# Reading a minibinder interface, edit by edit

The target is a DUF1657 domain-containing protein from Holdemania: MKTPPKMLSPKDCSYLADLLETLLTTAKKAEAYSQKIEDTQVSDFAAHYYETLKSQYSILIDELKGSVNE

The starting design is a 93-residue minibinder: DEEDIKKIEKEYPGVTKEAAKEAYKIALKNFPDDKEEAIIFTKFLAIAVEDGDYDIVLLNALGVSTDKKKLKEIVKKYMKQPKYRKKLIKILQ

Folding the sequences together gives this model.
């Protein structure tokens, strides 16, 4: 029997699409929080978190584009 | 830590003790070697919970957003399977 943590299933493929959408939505929310939160430590974190999510999204998109061109 | 959770409850009264504990566990998972950053992240998650933005909490509870290697592995495996390739390409558009 194959173990689920490393193996992808049809459910995992749908999960990846949902993850990409959630990353984009969460990045937009993090940007909004960075602009409205009064606690400077937390607002600076939110801005950094926004940039991290954008970077993660871009890395995933680049991997998808690379895989398509195979 | 219980003292850190009590401080978060005081600053964010709309967040229950249970929600604060869960946020702290998620934050430590993302910053296991940096307690100060984990506390700041916990405050950020607490604000999101207070606003009802649970998508942020769920994304970070999965830990997938911080594991670039696992994300790349998932993409590579699924793009090799023709029946799922079409669905993944739609995301790029």
């Amino acid at each position: 029997m194959k173990t689920p943590p490393k193996m992808l299933s049809p459910k995992d493929c749908s999960y990846l699409a949902d993850l990409l959408e959630t990353l984009l939505t969460t990045a937009k929310k993090a940007e909004a929080y960075s602009q409205k939160i009064e606690d400077t430590q937390v607002s600076d974190f939110a801005a950094h978190y926004y940039e991290t999510l954008k970077s993660q999204y871009s890395i995933l998109i680049d991997e998808l584009k690379g895989s398509v061109n195979e | 830590d219980e003292e850190d959770i009590k401080k978060i409850e005081k600053e964010y009264p709309g967040v229950t003790k249970e929600a604060a504990k869960e946020a702290y566990k998620i934050a430590l998972k993302n910053f296991p070697d940096d307690k100060e950053e984990a506390i700041i992240f916990t405050k950020f998650l607490a604000i999101a919970v207070e606003d009802g933005d649970y998508d942020i909490v769920l994304l970070n509870a999965l830990g997938v957003s911080t594991d670039k290697k696992k994300l790349k592995e998932i993409v590579k495996k699924y793009m090799k399977q023709p029946k799922y390739r079409k669905k993944l390409i739609k995301i790029l558009q």

The site is mostly helical. It offers aromatic side chains (Y33, F45, Y49) and leucines (L19, L23, L60), along with charged residues such as K29, K36, D39 and E63. The binder faces it with helices 3, 4 and 5 and nearby loops.

All structures and binding outcomes here are computed, not measured. Each variant edits the binder and is compared with the baseline, the best design so far.

## 1. V64->L and P82->K

Loop residue V64 rests against target Y15 and L19, while P82 in helix 5 has no steady partner. Do these edits make the binder bind better?

Prediction: Yes, binding goes up, and both edits enter the baseline.

The binder shifts. L64 meets target Y49 and T52 and makes a backbone hydrogen bond to Q56, while K82 touches target Y15. Binder Y78 gains target D18 and L19, though some other helix 5 contacts go. The new seating may explain the gain, but neither edit can be credited alone.

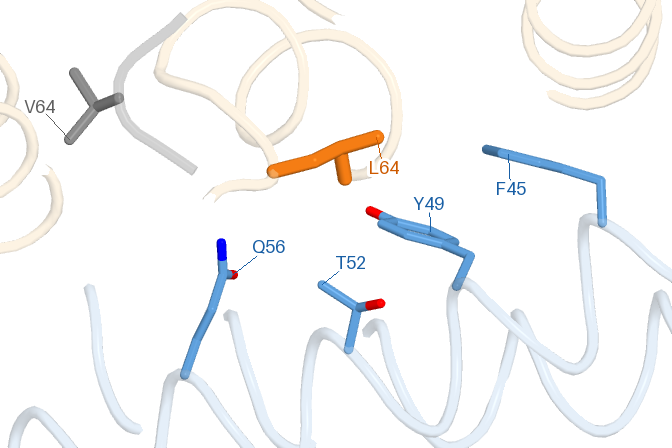
V64->L near target Y49, T52 and Q56, with the old side chain gray (overlaid on the new pose), the new one orange and target residues blue. Each close-up shows one of several predicted models, with close polar atoms joined by dashes; the discussion ignores those that don't recur across predictions.

## 2. D51->I and D53->I

D51 in helix 3 and D53 in the next loop both hydrogen-bond to target Y33, and form salt bridges with target K36 and K29 respectively. Are these gain-of-affinity substitutions?

Prediction: No, they sharply reduce affinity.

No reliable pose emerges. Isoleucine offers neither charge nor side-chain hydrogen bonds, so the pair probably dismantles this polar network.

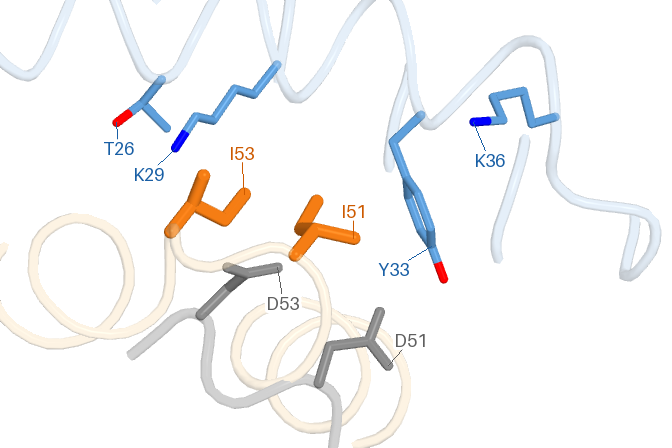
D51->I and D53->I beside target K29, Y33 and K36.

## 3. I40->F and M79->W

I40 in helix 3 contacts target Q41, V42 and F45; M79 in helix 5 contacts target D12 and Y15. Should we expect larger aromatics to boost binding?

Prediction: No, expect a steep decline.

The binder's placement becomes uncertain. One or both rings may be too bulky for the available space.

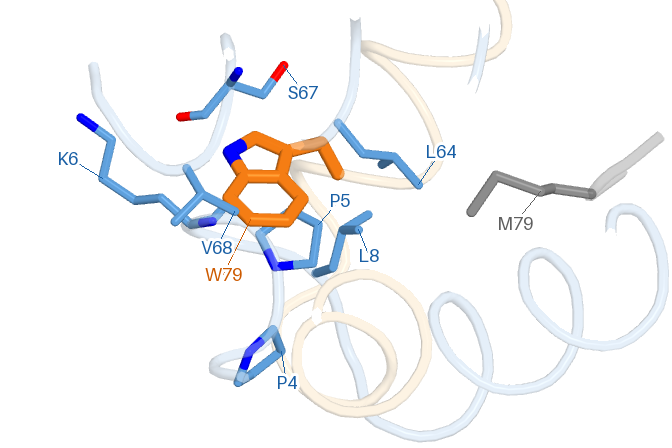
M79->W overlaid on the earlier pose, with target residues including L8, L64 and V68.

## 4. K43->R and I74->M

K43 in helix 3 touches target V42, and I74 in helix 5 makes no lasting contact. Does this pair improve binding?

Prediction: Yes, binding improves, and both edits are carried forward.

R43 keeps V42 and adds a salt bridge to target D39. M74 reaches target L19, as does binder V75, while binder I56 loses target T26. Both new side chains have longer reach, and either could supply the benefit.

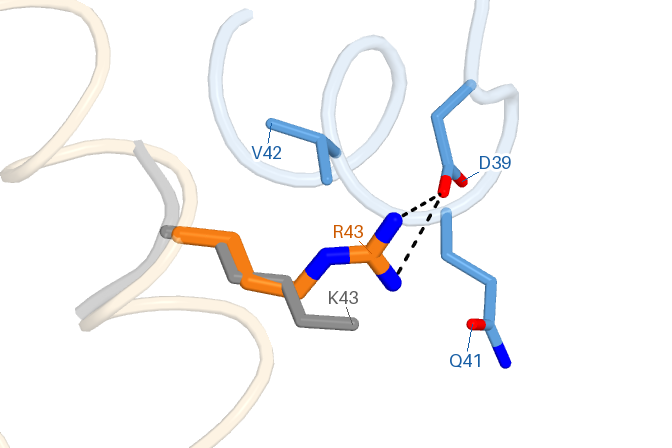
K43->R with target D39, Q41 and V42.

## 5. D53->A and S65->R

Both positions lie in loops. D53 pairs with target K29 and hydrogen-bonds to Y33, and S65 has a backbone hydrogen bond to target Q56. Do these edits raise affinity?

Prediction: No, affinity falls a long way.

There is no dependable pose to inspect. Removing the D53 carboxylate is a plausible cause, as in variant 2, but both variants include a second edit.

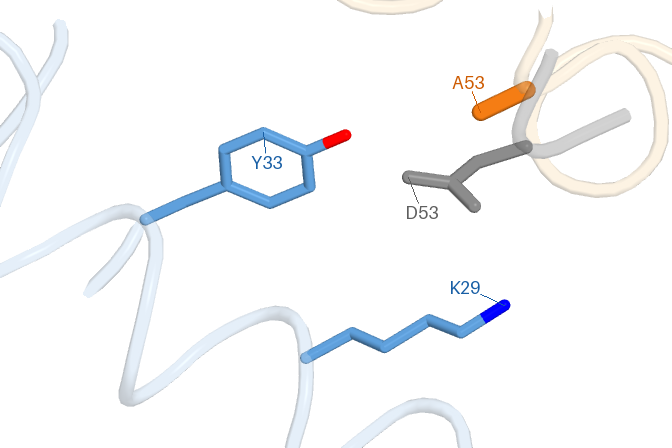
D53->A placed on the earlier pose beside target K29 and Y33.

## 6. T66->L

Loop residue T66 only grazes target T52, S55, Q56 and I59. Is leucine likely to boost binding?

Prediction: No, expect a large decline.

L66 just brushes target Q56, and the binder moves. Helix 5 gains contacts, but binder I56 and L64 both lose target Y49. The small, polar threonine may support a loop shape that keeps them there.

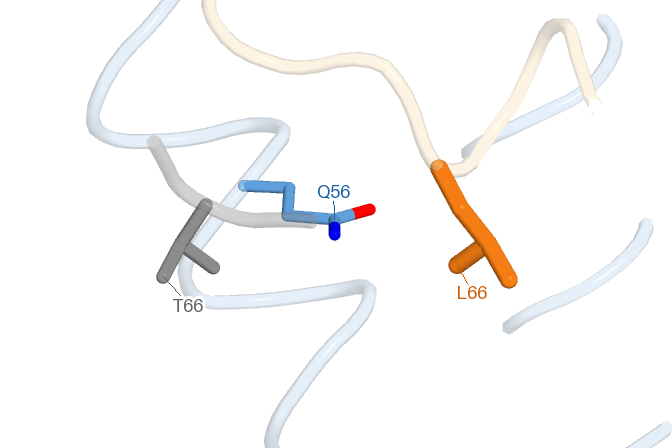
T66->L near target Q56, with the old binder overlaid on the new pose.

## 7. I56->Y and L59->N

In helix 4, I56 sits against target Y33 and Y49, and L59 against target T22, L23 and T26. Does this variant bind better?

Prediction: No, it binds much worse.

The modelled complex is unreliable. Tyrosine may crowd the target's rings, and asparagine may put a polar amide where a nonpolar group fits.

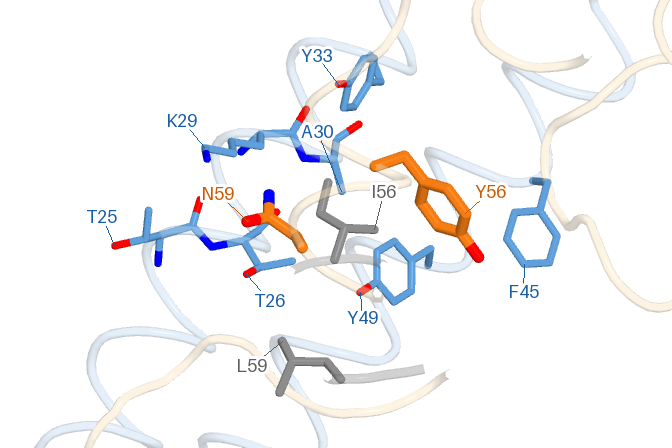
I56->Y and L59->N on the earlier pose, with target T26, Y33 and Y49.

## 8. F44->N and I56->N

F44 in helix 3 nestles among target Y33, V42, F45, A46 and Y49, sharing both tyrosines with binder I56. Are two asparagines a gain for affinity?

Prediction: No, they greatly reduce it.

No convincing pose is found. Small polar side chains probably cannot replace the hydrophobic surface covering this aromatic patch.

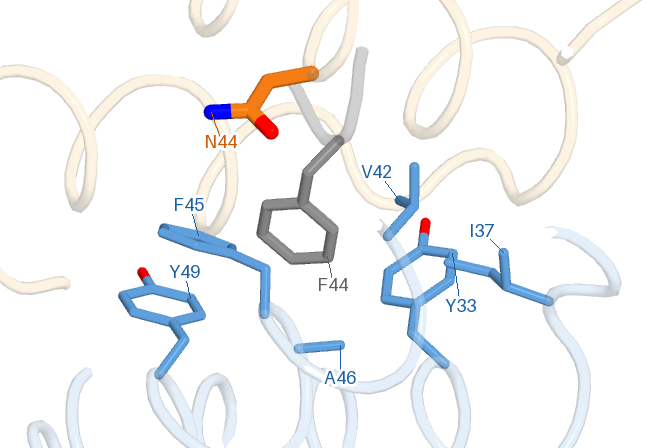
F44->N on the earlier pose, among target Y33, F45 and Y49.

## 9. Y78->F and K80->S

In helix 5, Y78 hydrogen-bonds to target D18 and T22 and leans on L19; K80 has no regular partner. Should we expect a boost?

Prediction: No, expect a severe drop.

The binder cannot be placed with confidence. Phenylalanine lacks tyrosine's hydroxyl and serine is less favorable in helices, but the contacts do not establish a cause.

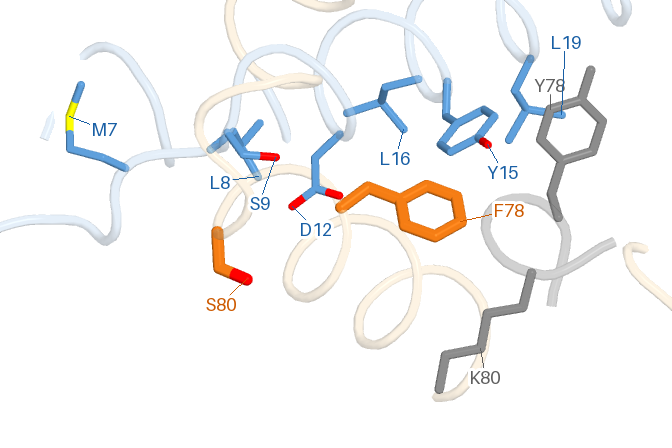
Y78->F and K80->S on the earlier pose, with target D12, Y15 and L19.

## 10. L59->I and L64->Y

L59 lies against target T22, L23 and T26, and binder L64 against target Y49. Do these edits help binding?

Prediction: No, binding is far weaker.

The pose is uncertain. Isoleucine branches closer to the backbone and tyrosine adds bulk, so either might spoil a close fit.

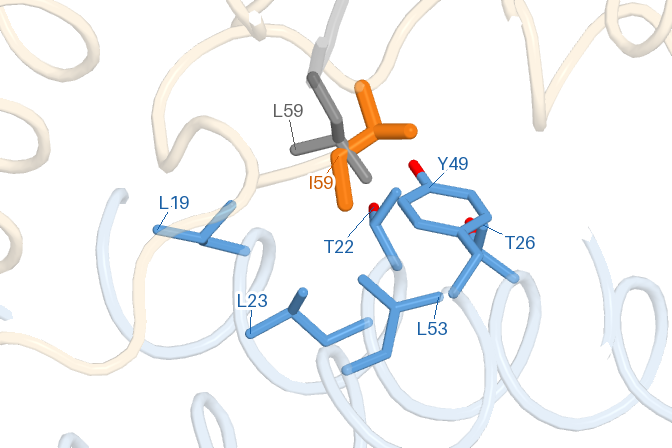
L59->I with target T22, L23, T26 and Y49.

## 11. E37->D and K68->T

E37 in helix 3 touches target F45, and K68 in helix 5 forms a salt bridge with target E63. Do shorter side chains increase affinity?

Prediction: No, affinity drops heavily.

No trustworthy arrangement appears. Aspartate may fall short of F45, and threonine cannot keep the charge pair; their effects are not separated.

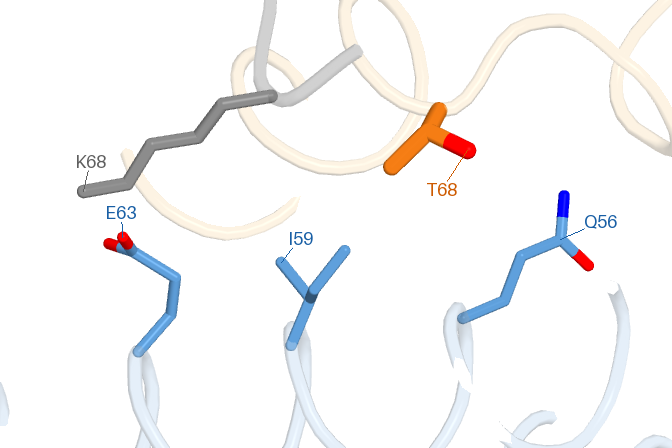
K68->T on the earlier pose, near target Q56, I59 and E63.

## 12. N60->G

N60 in helix 4 presses against target Y49 and hydrogen-bonds to it. Should we expect glycine to boost binding?

Prediction: Yes, a large boost is likely, and G60 joins the baseline.

G60 hardly contacts Y49, but binder F41 now reaches that ring. Binder D53 adds packing against target Y33, and I56 regains target T26, although contacts with target V42 and L60 are lost elsewhere. Removing the side chain plausibly lets its neighbors settle around Y49, outweighing the lost hydrogen bond.

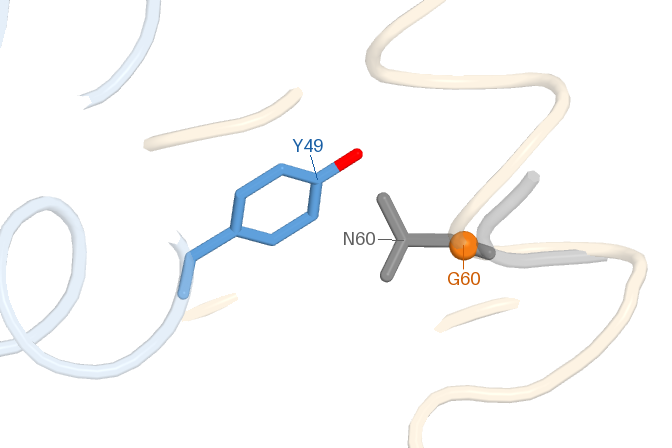
N60->G beside target Y49.

## 13. R43->P and K82->Q

R43 pairs with target D39 and touches V42, while K82 now has no consistent contact. Does this variant bind more tightly?

Prediction: No, it binds far less well.

Its placement is unreliable. Proline removes the salt bridge and may distort helix 3, making it the likelier culprit, though it is not tested alone.

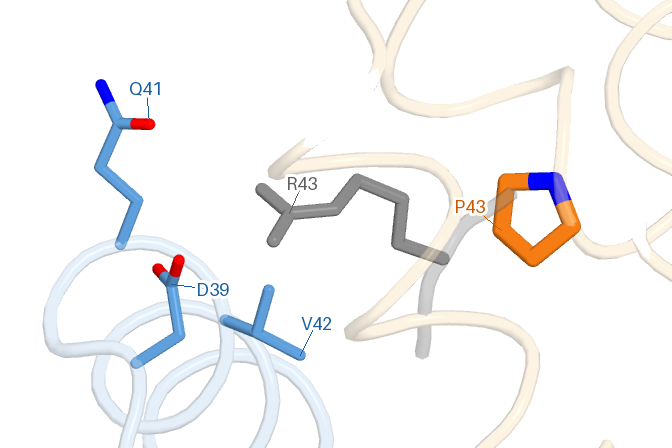
R43->P on the earlier pose, with target D39, Q41 and V42.

## 14. L64->I

Binder L64 contacts target Y49 and T52 from its loop. Is isoleucine a gain-of-affinity substitution?

Prediction: No, affinity is about unchanged, so leucine stays.

I64 keeps Y49 but loses T52. Binder G60 gains a backbone hydrogen bond to Y49, and F44 loses target I37. These small changes appear to cancel.

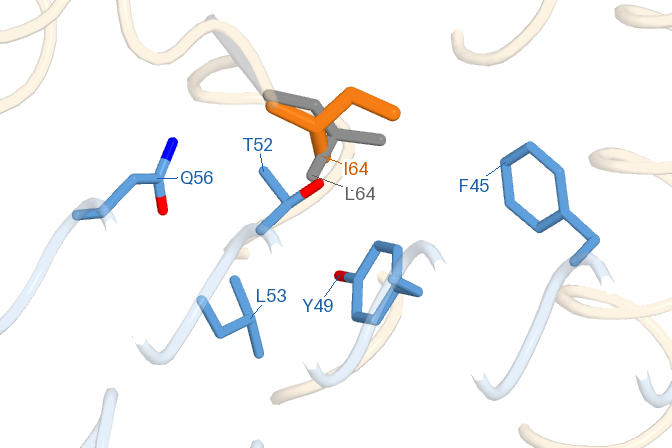
L64->I near target Y49, T52 and Q56.

## 15. F44->L and I56->K

F44 contacts target A30, Y33, I37, F45, A46 and Y49, while I56 meets target T26, Y33 and Y49. Is a boost likely?

Prediction: No, expect a major decline.

No credible pose results. Leucine offers less surface than phenylalanine, and lysine brings charge into a largely nonpolar patch. As in variant 8, disrupted hydrophobic packing is the probable cause.

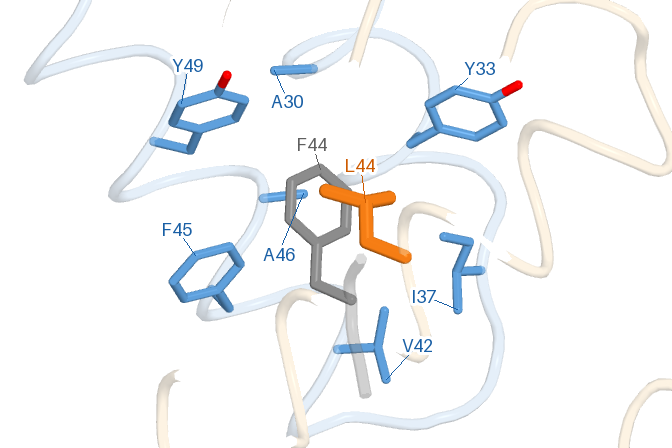
F44->L among target Y33, I37, F45 and Y49.

## 16. Y12->F and Y78->K

Loop residue Y12 has no stable target contact; Y78 engages target D18, L19 and T22. Does replacing both tyrosines improve binding?

Prediction: No, binding stays about the same, and the baseline stands.

Neither new residue holds a steady contact, and a few contacts elsewhere disappear. The Y78 hydrogen bonds therefore seem dispensable in this baseline.

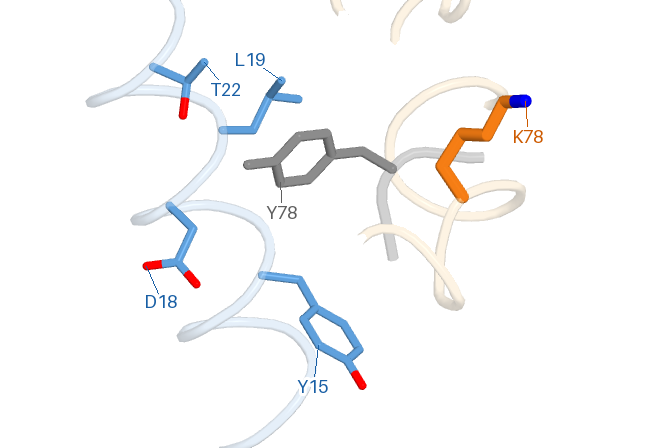
Y78->K with target Y15, D18, L19 and T22.

## 17. E36->L and Y78->V

E36 in helix 3 has no persistent partner, and Y78 again meets target D18, L19 and T22. Is this pair a gain for affinity?

Prediction: No, affinity is essentially unchanged, and neither edit is kept.

L36 finds no partner, and V78 retains only L19. Binder M74 loses L19, while K68 gains target I59. Position 78 again looks tolerant, which leaves variant 9, made on an earlier baseline, unexplained.

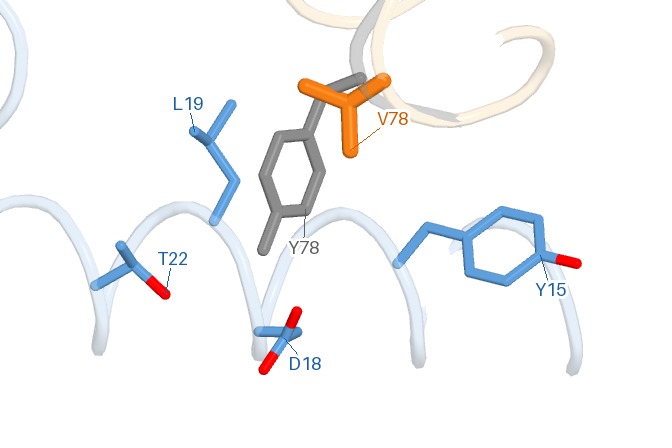
Y78->V with target Y15, D18, L19 and T22.

## What this target wants

The best design is variant 12, which carries K43->R, N60->G, V64->L, I74->M and P82->K. It has a confidently modelled interface and is predicted to bind far better than the start.

Its sequence is: DEEDIKKIEKEYPGVTKEAAKEAYKIALKNFPDDKEEAIIFTRFLAIAVEDGDYDIVLLGALGLSTDKKKLKEMVKKYMKQKKYRKKLIKILQ

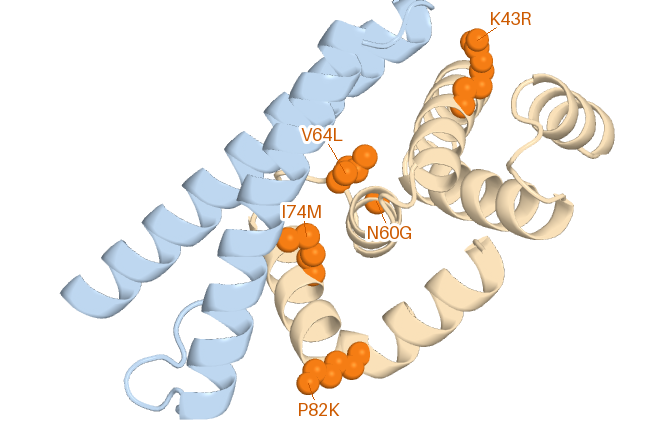
The final complex, with the target pale blue, the binder pale orange and side chains that differ from the start as orange spheres.

The predictions favor hydrophobic side chains at binder positions 40, 44, 56 and 59, covering target Y33, F45, Y49 and L23. Beside Y49 they favor glycine at 60, the only gain traced to a single edit, and leucine or isoleucine at 64.

Around this core, the favored designs match charges: binder D51 and D53 face target K36 and K29, binder R43 faces target D39, and binder K68 faces target E63. Binder M74 adds nonpolar contact with target L19, while position 78 seems more forgiving.

The predictions argue against leucine at 66 and, from paired edits only, against polar or oversized side chains in the core, removing the salt bridges, and proline in helix 3.